# Side-chain changes in a minibinder against *Plasmodium ovale* inner membrane complex sub-compartment protein 1

The target was the putative inner membrane complex sub-compartment protein 1 of *Plasmodium ovale*, possibly a single domain of it.

Target sequence: MGNILSCCSLDENKKYINDDEILETFSNSEINEFKKRLKNNIQIVVLLQDGTKLPCNLQANFNEKTLCISCHQKVRMINFSDIRSLLYGEEQLKRVETQANLINDNCCLALHLDDSGNCIPIKFGTVKEKNLFIFIMKDYKKNS

Starting binder sequence: MKEEVKKLLKEVKKEFKKGKGSKKEIKKGLRLIFMYLFFSKDFSKKEKKYYIKEANKILKKLQ

This is the structural model for those sequences.
């Protein structure tokens, strides 16, 4: 039986991530403005397995199809192709194995990485930012 | 940074095995390990998995 490493405890048999459950529609202006913010960095919080809240910057490079998470002088690069799915909502997040409290905060999602079942829990500043991020990332997955 | 994670894990394991080790110091060491593993480029995917697994064993027992 597969032990879930890091911040991911999702059952492999439950592959359905709520791809179609973005409940908000966004105008092209809102999408484009948020894309500009992502290109310039937005502030997020990375939630480590022990519950540590690590303030970071998130930057997207849509040409190179990469995410960059940085804190001071340290950087983690994530290719869009490494992201198997986005986990959000109570039902998905409660299955992430972590000491961080993900489910009492509507600003949280987790990046479910394709290559080992690792999850990266992230807290955005607002629910709108989270939902715009989900929308944009799902849009890029559809057009790949 | 790989050597720093190795050293931290050894120290954390040593403090944990004493049975009298400070939970505060063990938690501090684990936090540094998770932070370094998150950002490190020096580890292969297999190596990161190993160190995360070892750190989580201790973290779970501290609950």
């Amino acid at each position: 039986m597969g032990n879930i490493l890091s911040c991911c405890s999702l059952d492999e048999n439950k592959k359905y991530i709520n791809d179609d459950e973005i409940l908000e529609t966004f105008s092209n202006s809102e999408i484009n403005e948020f894309k500009k913010r992502l290109k310039n960095n937005i502030q997020i919080v990375v939630l480590l397995q022990d519950g540590t809240k690590l303030p970071c910057n998130l930057q997207a490079n849509f040409n190179e199809k990469t995410l960059c998470i940085s804190c001071h002088q340290k950087v983690r690069m994530i290719n869009f192709s490494d992201i198997r799915s986005l986990l959000y909502g109570e039902e998905q997040l409660k299955r992430v194995e972590t000491q961080a409290n993900l489910i009492n905060d509507n600003c949280c999602l987790a990046l479910h990485l394709d290559d080992s079942g690792n999850c990266i829990p992230i807290k955005f500043g607002t629910v709108k930012e989270k939902n715009l991020f989900i929308f944009i990332m799902k849009d890029y997955k559809k057009n790949s | 940074m790989k050597e720093e994670v190795k050293k931290l894990l050894k120290e954390v394991k040593k403090e944990f095995k004493k049975g009298k080790g400070s939970k505060k110091e063990i938690k501090k060491g684990l936090r540094l390990i998770f932070m370094y593993l998150f950002f490190s480029k020096d580890f292969s995917k297999k190596e990161k998995k190993y160190y995360i697994k070892e750190a989580n064993k201790i973290l779970k027992k501290l609950q």

All structures and outcomes below were computed with a structure prediction model, not measured, and real binding may differ.

## 1. Binder positions 39 and 53

Changing Phe39 to Ile and Lys53 to Gln impaired predicted binding relative to the starting design. Phe39, on the binder's second helix, had rested against target Leu54, Cys71, Lys74, Val75 and Arg76, whereas Lys53 only grazed the target. The candidate could not be placed reliably and was dropped. Losing the broad ring was the likelier cause, though the changes were not separated.

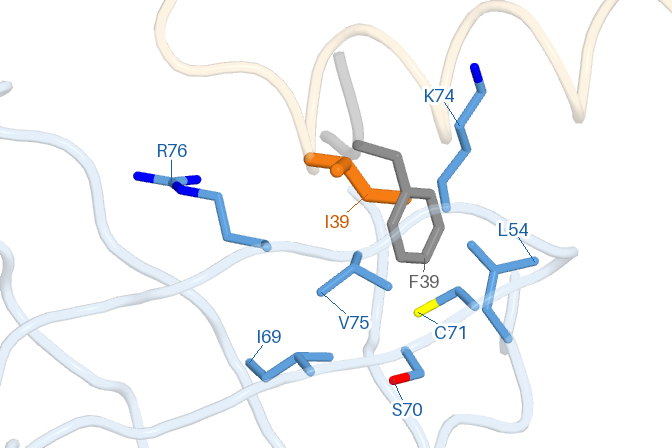
Phe39 to Ile near target Leu54, Cys71 and Lys74 to Arg76, with the old side chain gray, the new one orange and target residues blue. Throughout, dashed lines are the polar contacts of just the one model drawn; only those that persist from model to model count as bonds in the text.

## 2. Binder positions 31, 34 and 35

With Arg31 to Asn, Phe34 to Asn and Met35 to Phe, the modelled grip was looser than before. The original side chains, all on the second helix, had lain against target Thr52, Leu48 to Asp50, and Leu54, respectively. No dependable complex emerged, perhaps because short, polar asparagines covered this surface poorly. The starting design was retained.

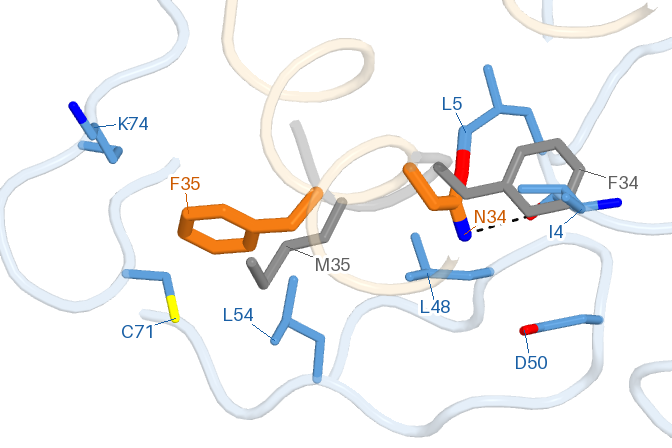
Phe34 to Asn and Met35 to Phe, with target Leu48, Asp50, Leu54 and Lys74.

## 3. Binder positions 34, 41 and 56

Phe34 to Ile, Lys41 to Arg and Asn56 to Lys were flagged for a predicted affinity loss. Lys41 and Asn56 had only brushed target Val75 and Gln49, so Phe34 was the main contact altered. The binding arrangement became uncertain, hinting that hydrophobicity alone did not replace its ring. None of the changes was kept.

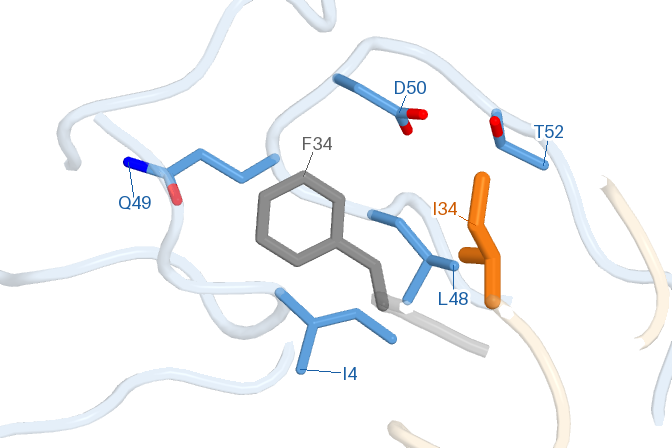
Phe34 to Ile beside target Leu48, Gln49 and Asp50.

## 4. Binder position 31

Predicted binding after Arg31 to Tyr was weaker. The arginine had lain along target Thr52, and this change alone left the binder without a credible placement. A rigid, neutral ring may have suited the site less well than a long, flexible cation. Arg31 stayed.

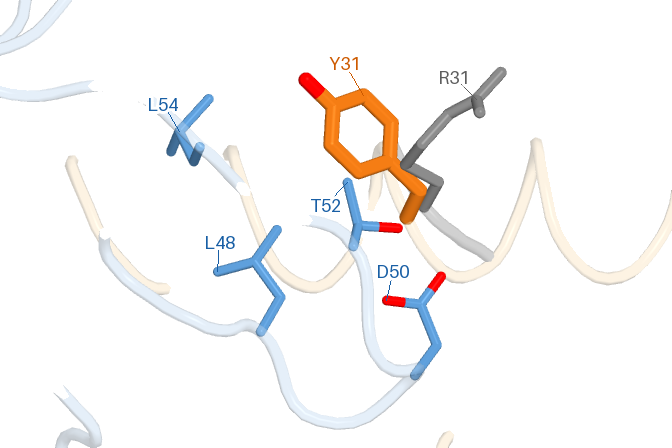
Arg31 to Tyr near target Asp50 and Thr52.

## 5. Binder positions 38, 45 and 56

Phe38 to His, Lys45 to Ile and Asn56 to His were together unfavorable for computed binding. Phe38 had sat against target Val46, Ile69, Ile120 and Arg76, and Lys45 had formed a salt bridge with target Asp115. The candidate had no reliable pose and was discarded. Either a polar ring on that largely hydrophobic patch or the missing charge could have been responsible.

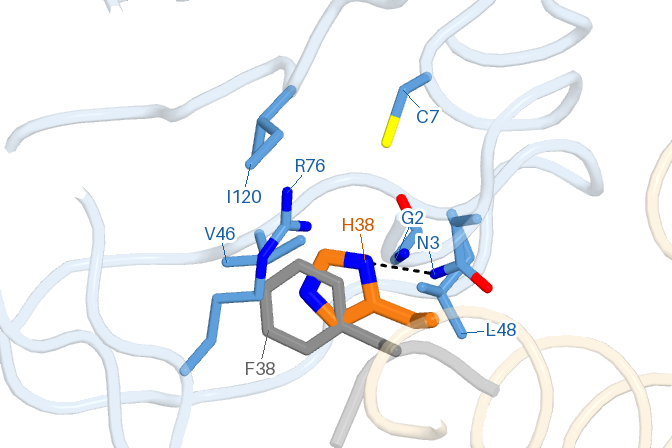
Phe38 to His among target Val46, Leu48, Arg76 and Ile120.

## 6. Binder positions 41, 48 and 49

Changing Lys41 to Gln, Lys48 to Arg and Lys49 to Arg improved predicted binding. On the third helix, Arg49 settled against target Ser116, where the lysine had only skimmed Leu5. Gln41, in the preceding loop, lightly touched target Val75 and Met77. Arg48 remained near the like charge of target Arg76, and binder Gln63 lost its packing with target Gln99. The new Ser116 contact may have helped, but no change was isolated. This became the best design so far.

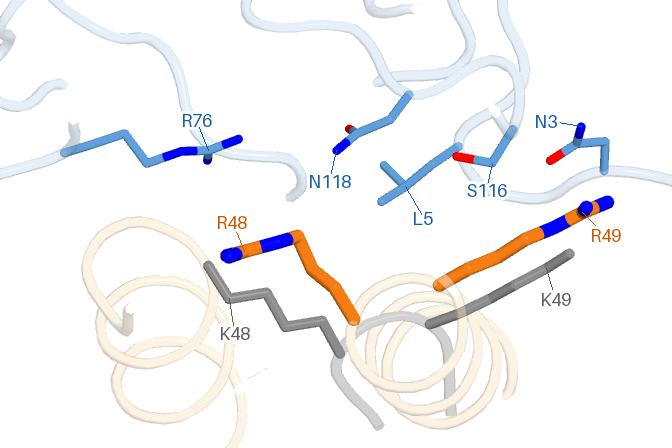
Lys48 to Arg and Lys49 to Arg, with target Arg76, Ser116 and Asn118.

## 7. Binder positions 41, 49 and 59

The candidate carrying Gln41 to Asp, Arg49 to Lys and Leu59 to Ala had a looser predicted grip than the best design so far. Arg49 had met target Ser116, and Leu59 had spanned target Gln49, Asp50 and Gln99, a reach alanine lacks. Without a trustworthy pose, the loss could not be apportioned, and the candidate was set aside.

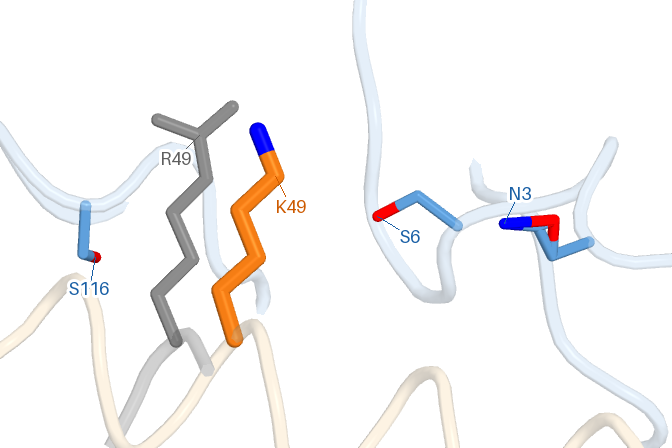
Arg49 to Lys near target Asn3, Ser6 and Ser116.

## 8. Binder positions 39, 48 and 53

For Phe39 to Tyr, Arg48 to Met and Lys53 to Gln, the prediction flagged a possible affinity loss. Tyr39 kept target Cys71 and Lys74 but gave up Leu54 and Val75, suggesting that its hydroxyl fitted poorly. Met48 removed the like-charge pairing with target Arg76 yet made only glancing contacts, and Gln53 made no steady ones. Binder Met35 and Arg49 also lost their packing. The changes were not adopted.

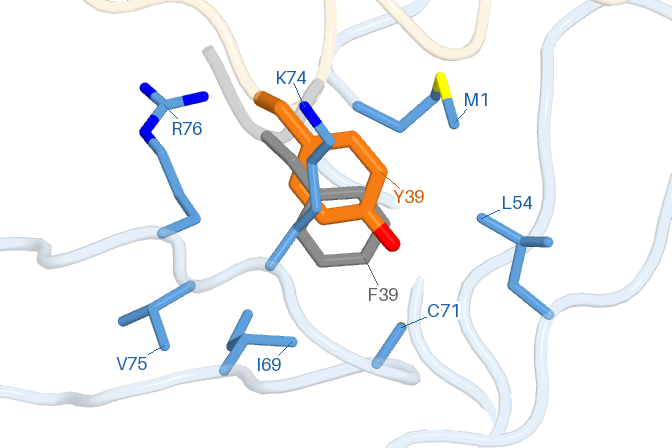
Phe39 to Tyr, with target Leu54, Cys71, Lys74 and Val75.

## 9. Binder position 40

Computed binding after Ser40 to Ala was stronger. Neither side chain at this loop position steadily touched the target, and binder Arg49 lost its packing on target Ser116, so the contacts did not explain the gain. An effect on the binder's local conformation was possible. Ala40 joined the best design so far.

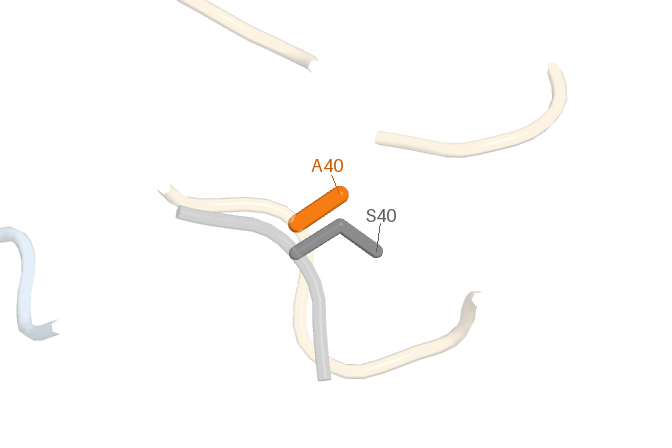
Ser40 to Ala, with no target residue close enough to be drawn.

## 10. Binder positions 31 and 41

Arg31 to Lys with Gln41 to Phe was predicted to be unfavorable for binding. Lys31 still lay on target Thr52, and binder Arg49 gained contact with target Leu5. Gln41, however, had by then been hydrogen bonding to the backbone of target Val75, which a phenyl ring cannot do, and Phe41 found no lasting contact. That lost bond was a plausible cause. Both changes were dropped.

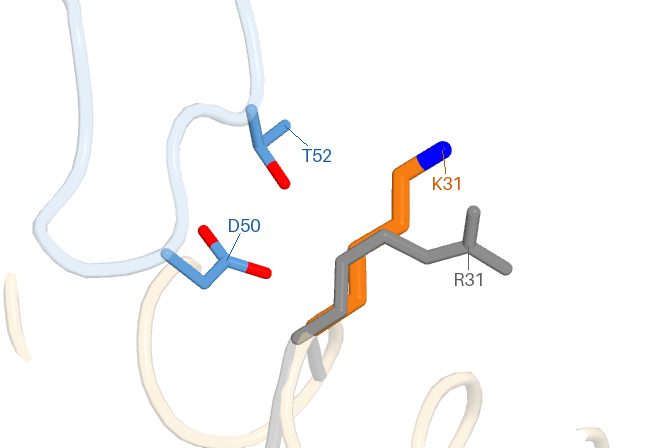
Arg31 to Lys beside target Asp50 and Thr52.

## 11. Binder positions 34, 52 and 60

Changing Phe34 to Ile, Ile52 to Val and Lys60 to Arg severely impaired predicted binding. Ile34 touched the same target residues as the ring, Leu48 to Asp50, though perhaps less fully. Val52 lost a faint contact with target Asn118, and Arg60 lacked the lysine's salt bridge to target Glu97. Binder Arg31 traded packing on target Thr52 for a salt bridge with Asp50. These losses may have added up, and the candidate was rejected.

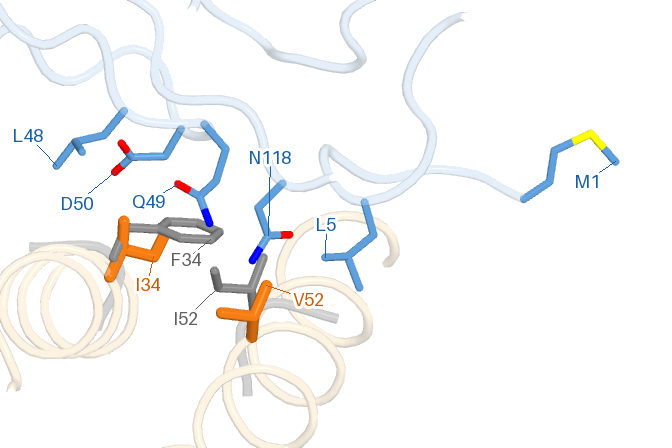
Phe34 to Ile and Ile52 to Val, with target Leu48, Gln49, Asp50 and Asn118.

## 12. Binder position 49

The Arg49 to Tyr candidate's modelled grip was about as tight as before. Arginine had been only brushing target Asp115 and Ser116, and tyrosine brushed Ser116 and Asn118. Such light contact probably explained the tolerance. Arg49 was retained.

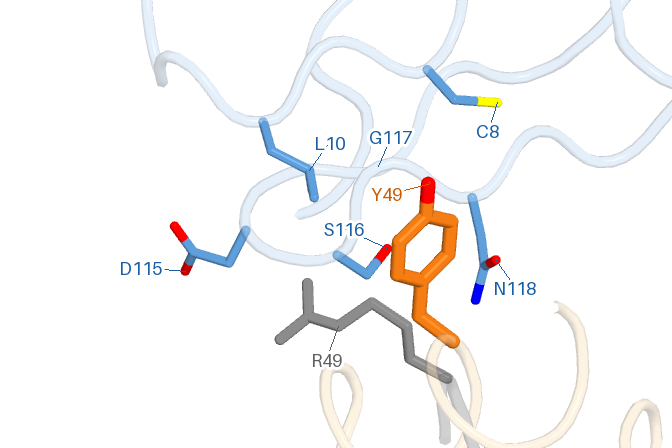
Arg49 to Tyr beside the target loop from Asp115 to Asn118.

## 13. Binder positions 31, 34 and 63

Arg31 to Met, Phe34 to Asp and Gln63 to Asn were flagged for a large predicted affinity loss. The original residues had supplied packing on target Thr52, packing on Leu48 to Asp50, and a hydrogen bond to Gln99, respectively. No convincing complex was obtained. Replacing a ring with a carboxylate beside target Asp50 may have added repulsion to lost packing. Nothing was carried forward.

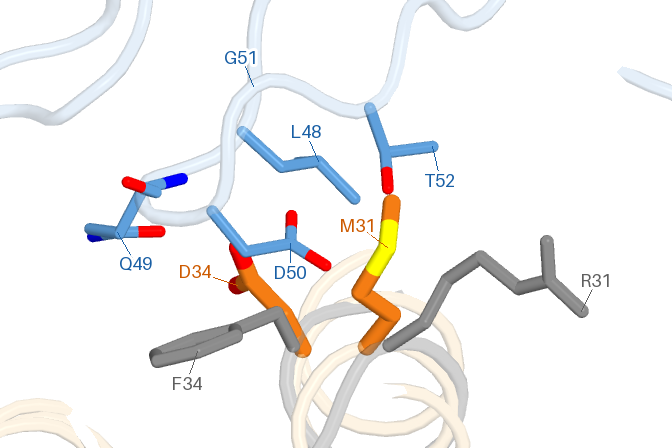
Phe34 to Asp and Arg31 to Met, laid onto the earlier design's pose, with target Leu48 to Thr52.

## 14. Binder position 35

Binding after Met35 to Asp was predicted to be weaker. The methionine's contact with target Leu54 gave way to a salt bridge with target Lys74. The ion pair apparently did not make up for putting a charge in place of a nonpolar side chain, and the change was dropped.

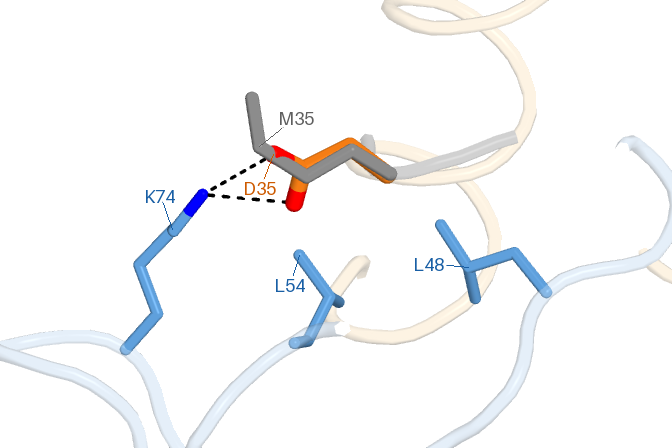
Met35 to Asp, with target Leu48, Leu54 and Lys74.

## 15. Binder positions 38, 39 and 56

Phe38 to Asp, Phe39 to Val and Asn56 to His were strongly unfavorable for modelled binding. The adjacent rings had covered the target's strands, including Val46, Leu48, Ile69, Cys71 and Ile120, and the Phe38 backbone had hydrogen bonded to target Arg76. The candidate could not be positioned with confidence and was discarded. A charge and a small branched side chain were probably poor cover for this surface.

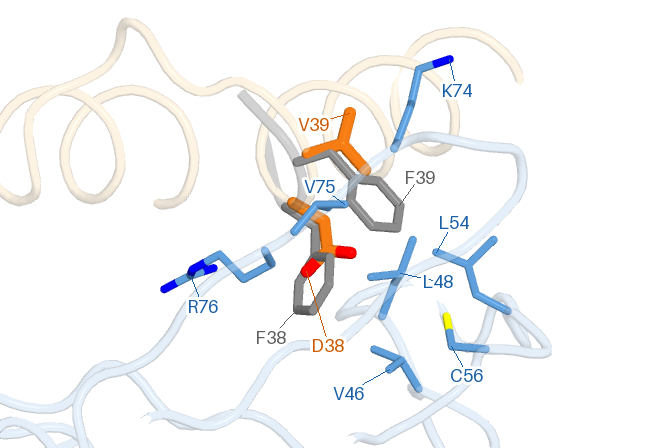
Phe38 to Asp and Phe39 to Val, laid onto the earlier design's pose, with target Val46, Leu48, Leu54 and Lys74 to Arg76.

## 16. Binder positions 38 and 52

Changing Phe38 to Leu and Ile52 to Tyr improved computed binding. Leu38 touched less of the target but kept Val46, Ile120 and the backbone hydrogen bond to Arg76. Tyr52 pressed against target Gln49 and Asn118, which isoleucine had hardly reached. Binder Phe39 gained target Ile69, Gln41 gained target Arg76, and Asn56 hydrogen bonded to target Gln49. Position 38 thus appeared to need nonpolar character more than a ring, although either change could have driven the gain. Both entered the best design so far.

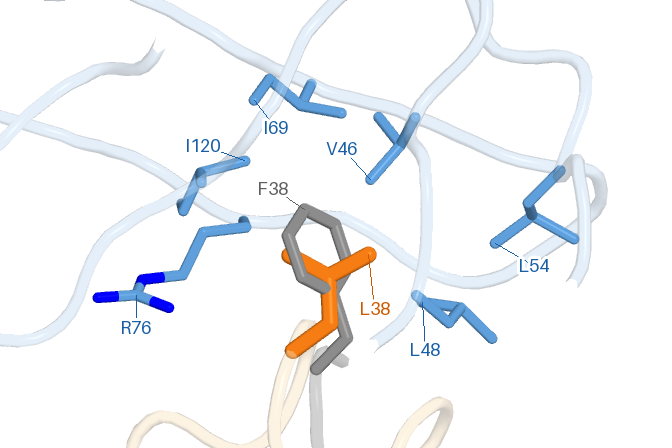
Phe38 to Leu among target Val46, Ile69, Arg76 and Ile120.

## 17. Binder positions 6, 34 and 35

With Lys6 to Ile, Phe34 to Tyr and Met35 to Ile, the predicted grip was tighter than before. Tyr34 held target Gln49 and Asp50 and restored packing on Leu48, consistent with an aromatic ring suiting this partly polar site. Ile35 lay against target Lys74, whereas methionine had by then only grazed Leu48 and Leu54. Position 6, on the first helix, stayed clear of the target. Individual contributions were unresolved, and all three changes were carried forward.

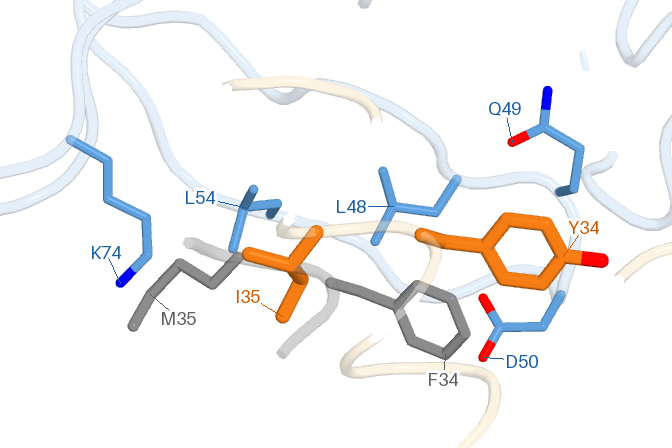
Phe34 to Tyr and Met35 to Ile, with target Leu48 to Asp50, Leu54 and Lys74.

## 18. Binder positions 37 and 59

The flag on Leu37 to Ile and Leu59 to Phe was a predicted affinity loss. Position 37 still just touched target Arg76, and Phe59 met target Asp50 and Gln99 as leucine had. Contact with target Leu48 passed from binder Tyr34 to Ile35. These small shifts did not clearly explain the result, and both leucines were kept.

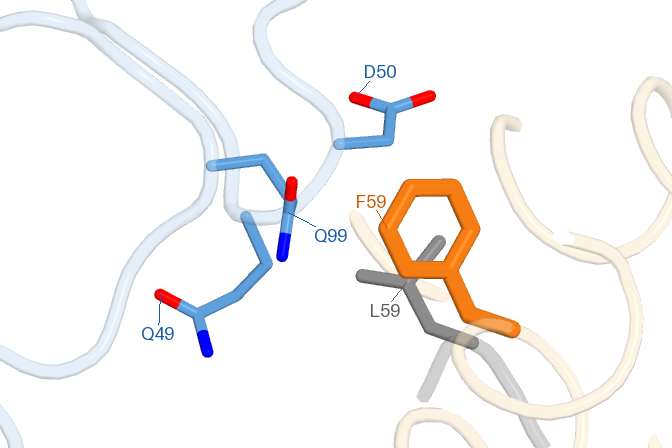
Leu59 to Phe near target Gln49, Asp50 and Gln99.

## 19. Binder positions 60 and 63

Predicted binding after Lys60 to Arg and Gln63 to Asn was about the same. Arg60 formed a salt bridge with target Glu97, where lysine no longer had a steady contact, while the shorter Asn63 lost the hydrogen bond to target Gln99. The two effects may have offset each other. The best design so far was unchanged.

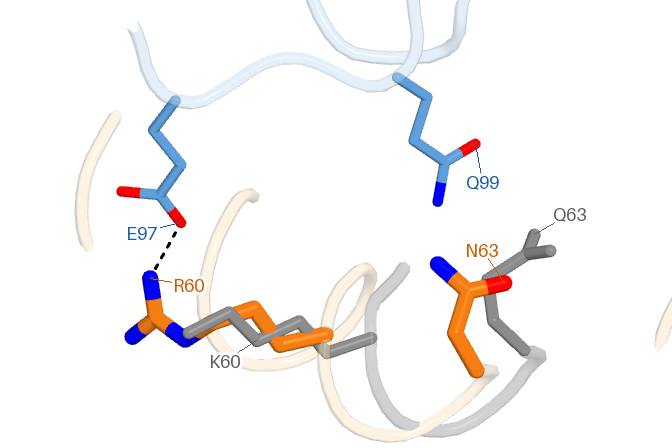
Lys60 to Arg and Gln63 to Asn, with target Glu97 and Gln99.

## Final design and target preferences

Candidate 17 was the best overall, with a confidently modelled interface and far better predicted binding than the start. It combined Ile6, Tyr34, Ile35, Leu38, Ala40, Gln41, Arg48, Arg49 and Tyr52.

Final binder sequence: MKEEVIKLLKEVKKEFKKGKGSKKEIKKGLRLIYIYLLFAQDFSKKERRYYYKEANKILKKLQ

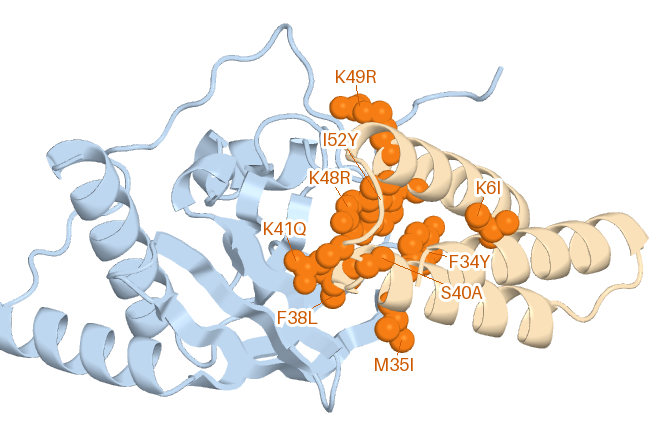
The final complex, with the target pale blue, the binder pale orange and side chains that differ from the start as orange spheres.

The predictions favored a largely nonpolar face on the binder's second helix, laid across the target's strands. They favored Phe39 against target Leu54, Ile69 to Cys71 and Lys74 to Arg76, a hydrophobic residue such as Leu38 on target Val46 and Ile120, and an aromatic ring at 34 over target Leu48 to Asp50. Alongside these were nonpolar Ile35 on target Lys74 and the long Arg31 side chain on target Thr52.

Around that core, the favored design used Gln41 to hydrogen bond with the backbone of target Val75 and Met77, Tyr52 to cover target Gln49, and Leu59 and Gln63 to reach target Gln99. Arg49 hydrogen bonded to the backbone of target Ser116, although tyrosine had been tolerated there. Ala40 was favored without touching the target.

The clearest changes to avoid, each unfavorable alone in the predictions, were tyrosine at 31 and aspartate at 35, despite the latter's salt bridge. Nonaromatic residues at 34, polar or charged residues at 38, and replacements for Phe39 also appeared only in poorer candidates, but always alongside other changes, so those preferences were less certain.